# Mutating an antibody Fv against a DUF1311 protein

Our target is a DUF1311 domain-containing protein from Candidatus Melainabacteria bacterium.

Target sequence: MSDRSCSPAQIDAIATQLNAGNRDASNRLINECTLNLPGATQYFNDFRQNGEAILNGDPAATQRSEGIFRELANQERQLWSSMRDAANNRNPNGLCKMEIVEDAQAGPRINLTGDKCN

Starting Fv, numbered sequentially along each chain: VH: QVQLVESGGGVVQPGRSLRLSCAASGFNFRGSFMHWVRQAPGKGLEWVAIIVNFGPNTYYADSVKGRFTISRDNSKNTLHLQMNSLRAEDTAIYYCARSHYGDANYRSYFVLDVWGQGTTVTVSS VL: QSVLTQPPSVSEAPRQRVTISCSGSSSNIGSNDVNWYQQFPGKAPKLLIYYDNKRPSGVSDRFSGSKSGTSASLAISGLQSEDEAYYYCAAKEKGKVVLVFGGGTKLTVL

Modelled complex:
Amino acid sequence: MSDRSCSPAQIDAIATQLNAGNRDASNRLINECTLNLPGATQYFNDFRQNGEAILNGDPAATQRSEGIFRELANQERQLWSSMRDAANNRNPNGLCKMEIVEDAQAGPRINLTGDKCN
Amino acid sequence: QVQLVESGGGVVQPGRSLRLSCAASGFNFRGSFMHWVRQAPGKGLEWVAIIVNFGPNTYYADSVKGRFTISRDNSKNTLHLQMNSLRAEDTAIYYCARSHYGDANYRSYFVLDVWGQGTTVTVSS
Amino acid sequence: QSVLTQPPSVSEAPRQRVTISCSGSSSNIGSNDVNWYQQFPGKAPKLLIYYDNKRPSGVSDRFSGSKSGTSASLAISGLQSEDEAYYYCAAKEKGKVVLVFGGGTKLTVL
């Protein structure tokens, strides 16, 4: 894994903030870790090099961009599941509960719940 | 519930700068394309800028190119518009808008399916 | 002024049908999808029609879109007073990363 990957220590930090009920700190750390995925870097670089072709609907460019995005979405699901499992293993009664919500149009996202998830 | 809320509008003198913000909730912000669209008093809609999902690819209308910068903070789920060298013709309500990314093909890139309520910028001497 | 040309206003009696035209060129409507937005006074625009003729969830089937060549139309049947609003067409320019809007049409229900 490159130094842009989410490390075990970063997952530990996220689990700690989730269990402590710190919504904003949890979201920030989750987002930062998610943006370091190899698929995110690949998607970013593809747009930097080919963004006009992609946005103008070039068939090869859009097909490539969609494939990279699907791989990124798979990496996101795997990473977020690891974060959720780490938090639950430390404290199944933690103050923020991490939920992965699928949206047919917008794709997966994180939802943080709990009466004391502040 | 999907929501976009703009802030940061105000009254400024020509040549000055202003920074707008748009807070997003209820959807995959980092995975969505985000836009600014403006509407001058009594006039129609004018597209201003787009930032692709994840950033940093940005594109601008000719009328603002070189003066405005769209950006996003995916850790805070916020969109920004830095407006420099403001002119009287920049006076408008500024809307942030989402284009649907999801599983849709490139046809959705410029379909503005969610809009904020707008923030007003007045540039006057 | 506007790249896409719409009539400034249209009017029709309740329960009748009205069409709003949007005229462009081969570089926009002729090459890319047309979307339509509804805007009530003092409110933000709302997506009404996308991909030329598709309705988002929650939009009445009284609204329909069509496109022929470099022109598009929004049709509203069974007109109601709550349809009074501004309507904007929009399309992407070919070969550019630019979205263009029509000048808007004010619909009045008489």
């Amino acid at each position: 894994m490159s130094d842009r990957s989410c490390s075990p220590a970063q997952i530990d930090a996220i689990a700690t903030q989730l269990n402590a009920g710190n919504r904003d700190a949890s979201n920030r750390l989750i987002n930062e870790c998610t943006l370091n995925l190899p698929g995110a870097t690949q998607y970013f670089n593809d747009f930097r090099q080919n963004g006009e072709a992609i946005l103008n609907g070039d068939p090869a460019a859009t097909q490539r961009s969609e494939g990279i995005f699907r791989e990124l979405a798979n990496q996101e699901r795997q990473l977020w599941s690891s974060m959720r499992d780490a938090a639950n293993n430390r404290n199944p009664n933690g103050l923020c509960k991490m939920e992965i919500v699928e949206d047919a149009q917008a794709g997966p996202r994180i939802n943080l719940t709990g009466d004391k998830c502040n | 519930q999907v929501q976009l809320v703009e802030s940061g509008g105000g009254v400024v003198q020509p040549g000055r700068s202003l920074r707008l913000s748009c807070a997003a909730s209820g959807f995959n912000f980092r995975g969505s394309f985000m836009h600014w669209v403006r509407q001058a008093p009594g006039k129609g809609l004018e597209w201003v800028a787009i930032i692709v999902n994840f950033g940093p690819n940005t594109y601008y209308a000719d009328s603002v190119k070189g003066r405005f910068t769209i950006s996003r903070d995916n850790s805070k789920n916020t969109l920004h518009l830095q407006m420099n060298s403001l002119r009287a013709e920049d006076t408008a309500i500024y809307y942030c808008a989402r284009s649907h990314y999801g599983d849709a093909n490139y046809r959705s890139y410029f379909v503005l399916d969610v809009w904020g309520q707008g923030t007003t910028v007045t540039v006057s001497s | 002024q506007s790249v896409l040309t719409q009539p400034p206003s249209v009017s029709e009696a309740p329960r009748q049908r009205v069409t709003i035209s949007c005229s462009g060129s081969s570089s926009n409507i002729g090459s890319n999808d047309v979307n339509w937005y509804q805007q009530f006074p003092g409110k933000a625009p709302k997506l009404l029609i996308y991909y030329d003729n598709k309705r988002p969830s929650g939009v009445s089937d009284r609204f329909s879109g069509s496109k022929s060549g470099t022109s598009a139309s929004l049709a509203i049947s069974g007109l109601q007073s709550e349809d009074e609003a501004y309507y904007y067409c929009a399309a992407k320019e070919k070969g550019k990363v630019v979205l263009v809007f029509g000048g808007g049409t004010k619909l009045t229900v008489l």

Nothing here is measured in a laboratory: the structures and binding effects are all computational predictions.

## Heavy p.Phe54Asn

We begin with the starting Fv as our reference, and with p.Phe54Asn in CDR-H2 it is expected to be a weaker binder. Heavy Phe54 packs against the target's Leu35, Tyr43 and Leu72, whereas asparagine only grazes target Phe44. Next door, heavy Asn53 loses its hydrogen bond to target Tyr43. A small polar side chain probably cannot fill this hydrophobic patch, so we keep the reference.

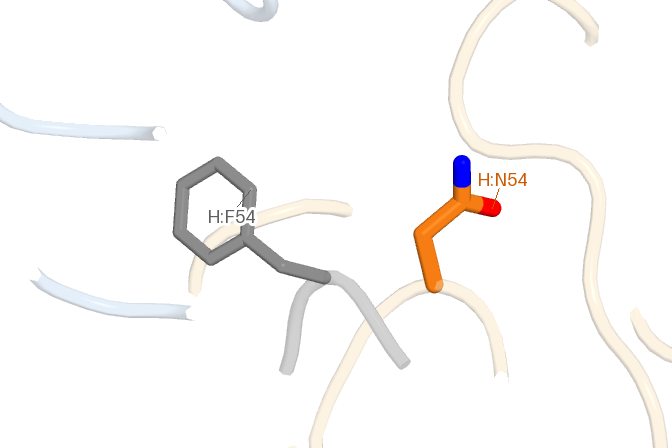
Heavy p.Phe54Asn, old binder overlaid on the new pose, with the old side chain gray and the new orange; target residues, blue in close-ups, are too distant to appear here. Each close-up shows one of several predicted models, with close polar atoms joined by dashes; a bond that most other predictions lack is treated as absent in the text.

## Heavy p.Arg30Glu

Now take p.Arg30Glu in CDR-H1. Again we expect a weaker binder. The arginine forms a salt bridge with target Glu76 and rests on Thr34 and Trp80. Glutamate merely brushes target Asn31 and Leu35, and the pose shifts. Placing a negative charge near Glu76 plausibly does the harm, and we drop the mutation.

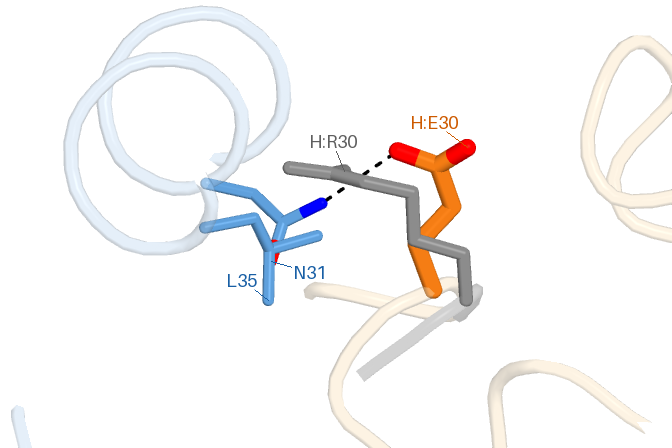
Heavy p.Arg30Glu with target Asn31 and Leu35, the old binder overlaid on the new pose.

## Heavy p.Pro56Phe

With p.Pro56Phe in CDR-H2, predicted binding is about the same. Both side chains pack on target Phe44, so the larger ring finds no new partner. The reference stays.

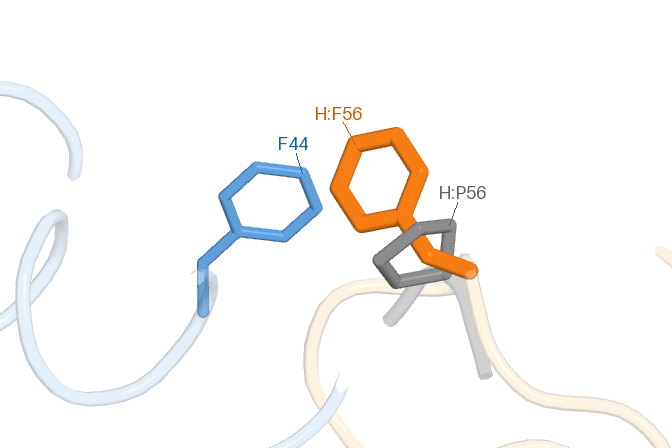
Heavy p.Pro56Phe beside target Phe44.

## Heavy p.Phe27Asp

Back in CDR-H1, p.Phe27Asp is expected to make little difference. Phenylalanine hardly reaches target Arg109, while aspartate forms a salt bridge with it. Why no gain? Perhaps the bridge only repays the cost of taking both charges away from water. We leave it aside.

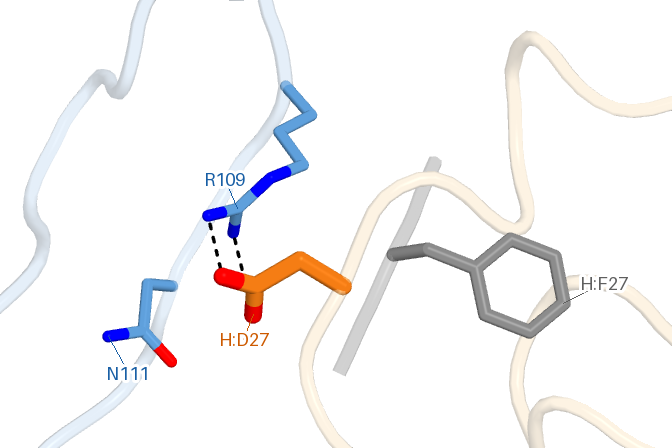
Heavy p.Phe27Asp with target Arg109 and Asn111.

## Heavy p.Asp103Glu

In CDR-H3, p.Asp103Glu should give a comparable binder, by prediction. Aspartate skims target Ala104, and the glutamate makes a backbone-to-backbone hydrogen bond with target Gln105. That bond does not use the longer side chain, and we keep aspartate.

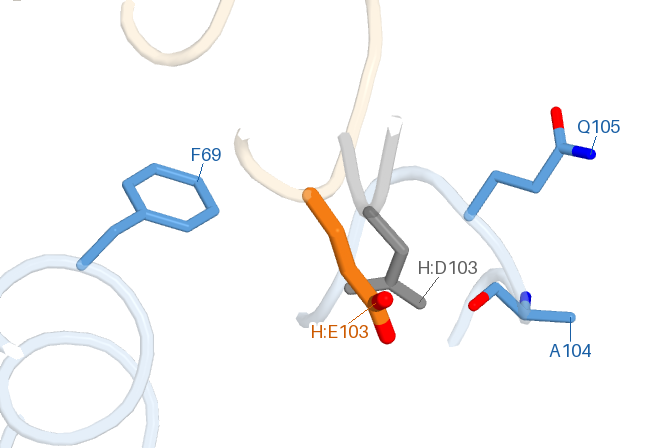
Heavy p.Asp103Glu with target Phe69, Ala104 and Gln105.

## Heavy p.Tyr106Leu

A weaker binder is expected from p.Tyr106Leu, also in CDR-H3. Tyrosine lies across target Gly57 and Thr62, but leucine keeps only Gly57. The reach of the ring seems to matter, so tyrosine stays.

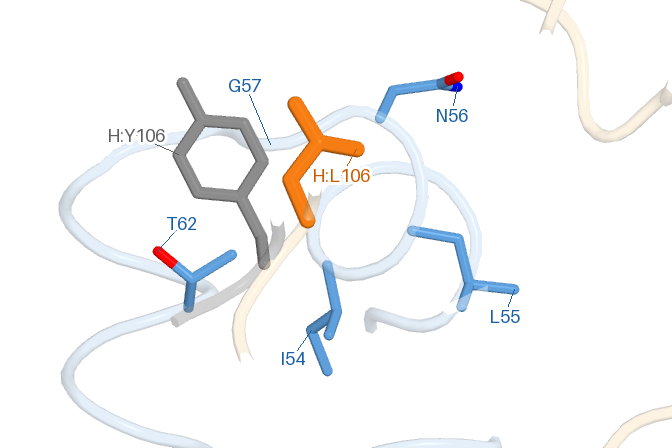
Heavy p.Tyr106Leu with target Ile54, Leu55, Asn56, Gly57 and Thr62.

## Heavy p.Tyr59Phe

The design with p.Tyr59Phe in CDR-H2 is expected to be a weaker binder. Phenylalanine preserves the packing on target Glu52 and Leu55 and even adds Gly51, so these contacts do not explain the loss. The hydroxyl may suit the polar surroundings of Glu52, and we retain it.

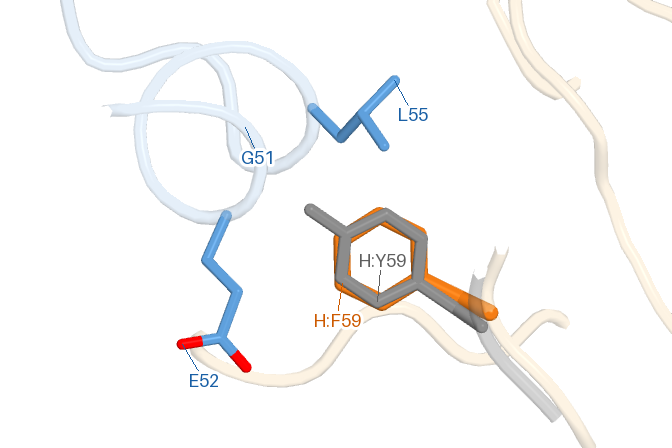
Heavy p.Tyr59Phe with target Gly51, Glu52 and Leu55.

## Heavy p.Asn105Ile

What about p.Asn105Ile in CDR-H3? We expect essentially unchanged binding. Either residue only grazes target Glu66, which presumably leaves a hydrophobic side chain little to bury. The reference stands.

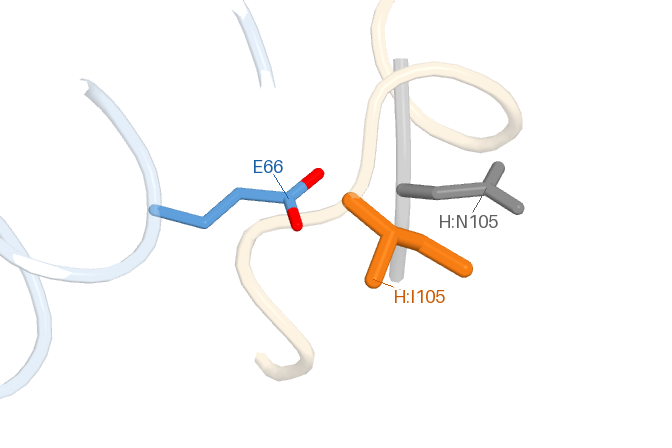
Heavy p.Asn105Ile near target Glu66.

## Heavy p.Gly102Pro

With p.Gly102Pro in the same loop, the Fv is expected to be a stronger binder. Glycine makes a backbone hydrogen bond with target Gln105. Proline gives that up and packs on target Phe69. Its ring suits an aromatic neighbor and may also stiffen the loop. This design becomes our reference.

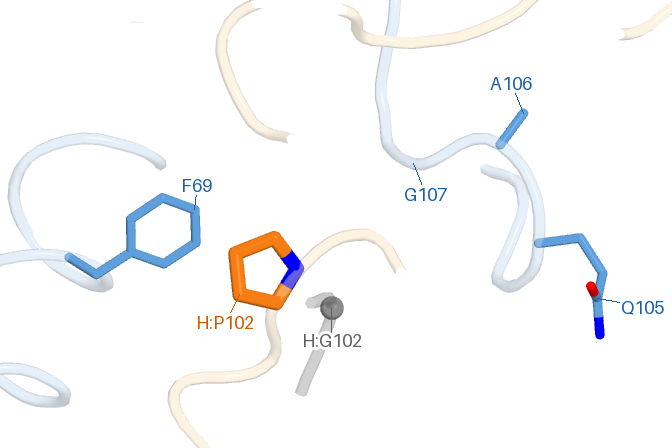
Heavy p.Gly102Pro with target Phe69, Gln105, Ala106 and Gly107.

## Heavy p.Asn28Phe, p.Arg30Leu and p.Gly31His

Here p.Asn28Phe, p.Arg30Leu and p.Gly31His arrive together in CDR-H1, and we expect a stronger binder than the proline reference. Heavy position 28 trades a hydrogen bond to the backbone of target Pro108 for packing on Ile30, Thr34 and Trp80. Heavy Leu30 gives up the arginine's salt bridge and settles on target Thr34 and Leu35. Meanwhile heavy His31, where glycine had no steady contact, hydrogen-bonds to target Glu76.

So arginine is replaceable, at least in this company. The loop appears to cover more hydrophobic surface while still giving Glu76 a partner. We cannot credit any one mutation, and all three enter the reference.

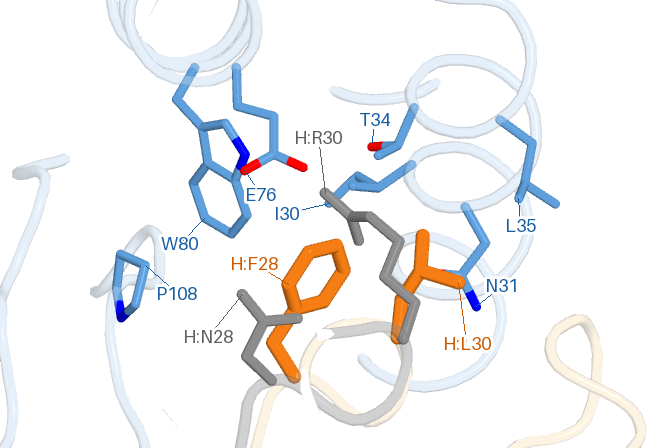
Heavy p.Asn28Phe and p.Arg30Leu with target Ile30, Asn31, Thr34, Leu35, Glu76, Trp80 and Pro108.

## Heavy p.Ala104Ser

Predicted binding holds level with p.Ala104Ser in CDR-H3. Alanine packs on target Phe69, while serine makes only glancing contact with it and Glu66. Heavy His31 now leans on Phe69, which may compensate. We keep alanine.

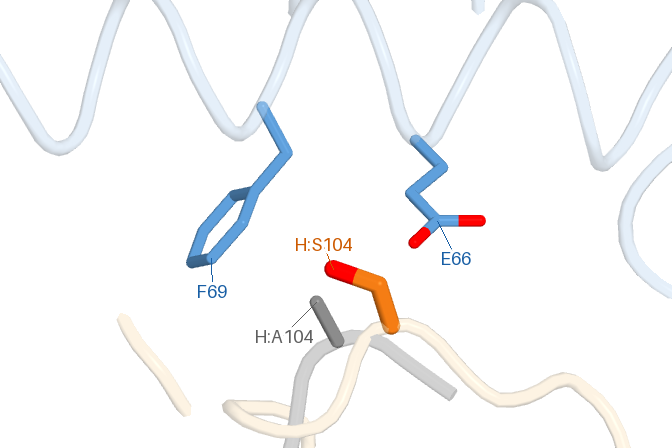
Heavy p.Ala104Ser with target Glu66 and Phe69.

## Heavy p.Asn57Ser

For p.Asn57Ser in CDR-H2, we expect a similar binder. Serine keeps the hydrogen bond to the backbone of target Phe47 but loses the packing on that residue, which heavy Pro56 picks up. Either small polar residue seems adequate, and asparagine remains.

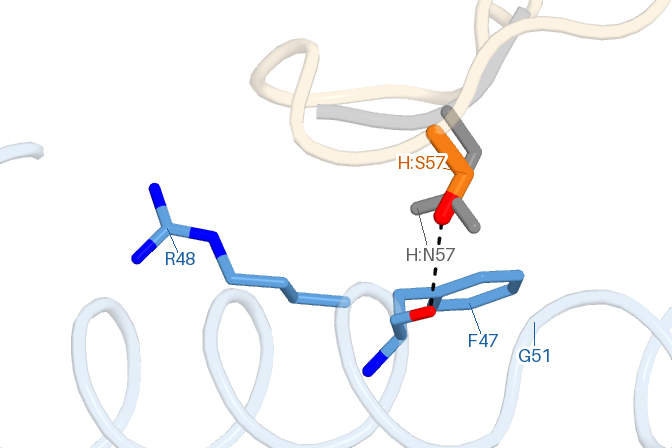
Heavy p.Asn57Ser with target Phe47, Arg48 and Gly51.

## Heavy p.Phe27Tyr

The CDR-H1 mutation p.Phe27Tyr leaves expected binding much as it was. In this reference, phenylalanine packs on target Ala106; the tyrosine instead hydrogen-bonds to target Asn27 through its backbone. As with aspartate, the position looks tolerant, and we keep the reference.

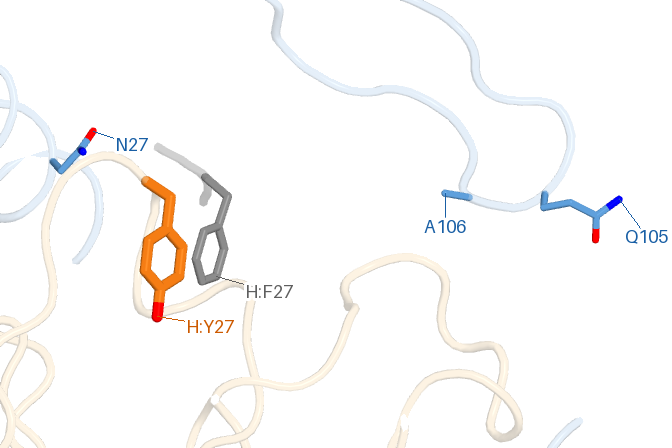
Heavy p.Phe27Tyr with target Asn27, Gln105 and Ala106.

## Heavy p.Phe54Leu

Returning to CDR-H2, p.Phe54Leu is expected to give a stronger binder. Phenylalanine now packs on target Leu35, Ala40, Tyr43, Phe44 and Leu72, and leucine keeps all but Leu72. Elsewhere, heavy Phe28 moves off target Ile30 onto Arg109 and Ile110, and heavy His31 gains Phe69. Remembering asparagine, we can infer that this site wants a hydrophobic residue, and that the less bulky leucine may let the Fv seat better. We carry it forward.

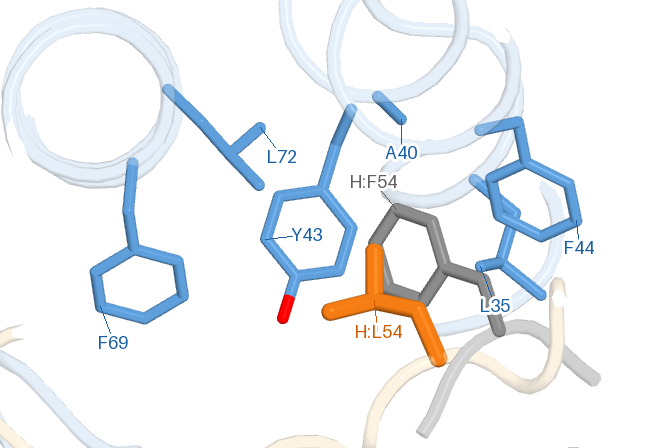
Heavy p.Phe54Leu with target Leu35, Ala40, Tyr43, Phe44, Phe69 and Leu72.

## What this target wants

Our best design combines heavy p.Asn28Phe, p.Arg30Leu, p.Gly31His, p.Phe54Leu and p.Gly102Pro. It is expected to be a far stronger binder than the starting Fv, and its interface is predicted with confidence.

Final sequence: VH: QVQLVESGGGVVQPGRSLRLSCAASGFFFLHSFMHWVRQAPGKGLEWVAIIVNLGPNTYYADSVKGRFTISRDNSKNTLHLQMNSLRAEDTAIYYCARSHYPDANYRSYFVLDVWGQGTTVTVSS VL: QSVLTQPPSVSEAPRQRVTISCSGSSSNIGSNDVNWYQQFPGKAPKLLIYYDNKRPSGVSDRFSGSKSGTSASLAISGLQSEDEAYYYCAAKEKGKVVLVFGGGTKLTVL

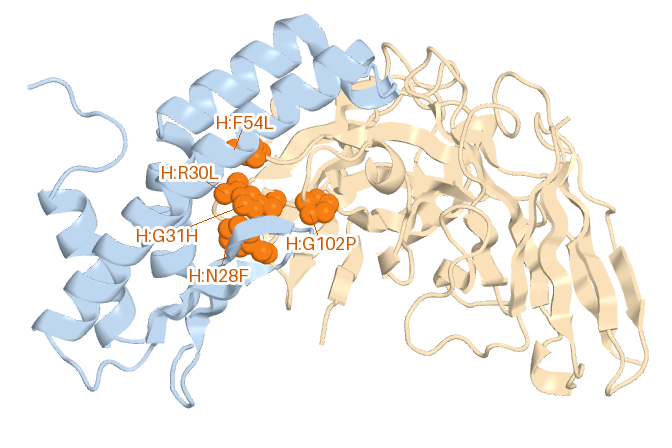
The whole final complex, target pale blue and binder pale orange, with side chains that differ from the start as orange spheres.

The predictions favor hydrophobic cover for the target's helices. That means leucine at heavy 54 against Leu35, Ala40, Tyr43 and Phe44. It also means heavy Phe28, Leu30 and His31 as a set, with the first two covering target Trp80, Thr34 and Leu35 and the histidine bonding to Glu76. Proline is preferred to glycine at heavy 102, although its Phe69 contact is no longer evident in the final model.

They also favor keeping tyrosine at heavy 59, on target Glu52 and Leu55, and at heavy 106, on Gly57 and Thr62. Heavy Phe33, Val52 and Tyr109 and light Val97 gather around target Leu55. Heavy Asn53 hydrogen-bonds to target Tyr43, and light Lys92, Gly95 and Lys96 to Asn56. These supporting residues are never mutated here, so their preferences remain open.

The mutations tried at heavy 27, 56, 57 and 103 to 105 make little predicted difference, even when they add a salt bridge. What the predictions would have us avoid is a small polar residue at heavy 54, a negative charge at heavy 30, and trimming the tyrosine at heavy 59 or 106.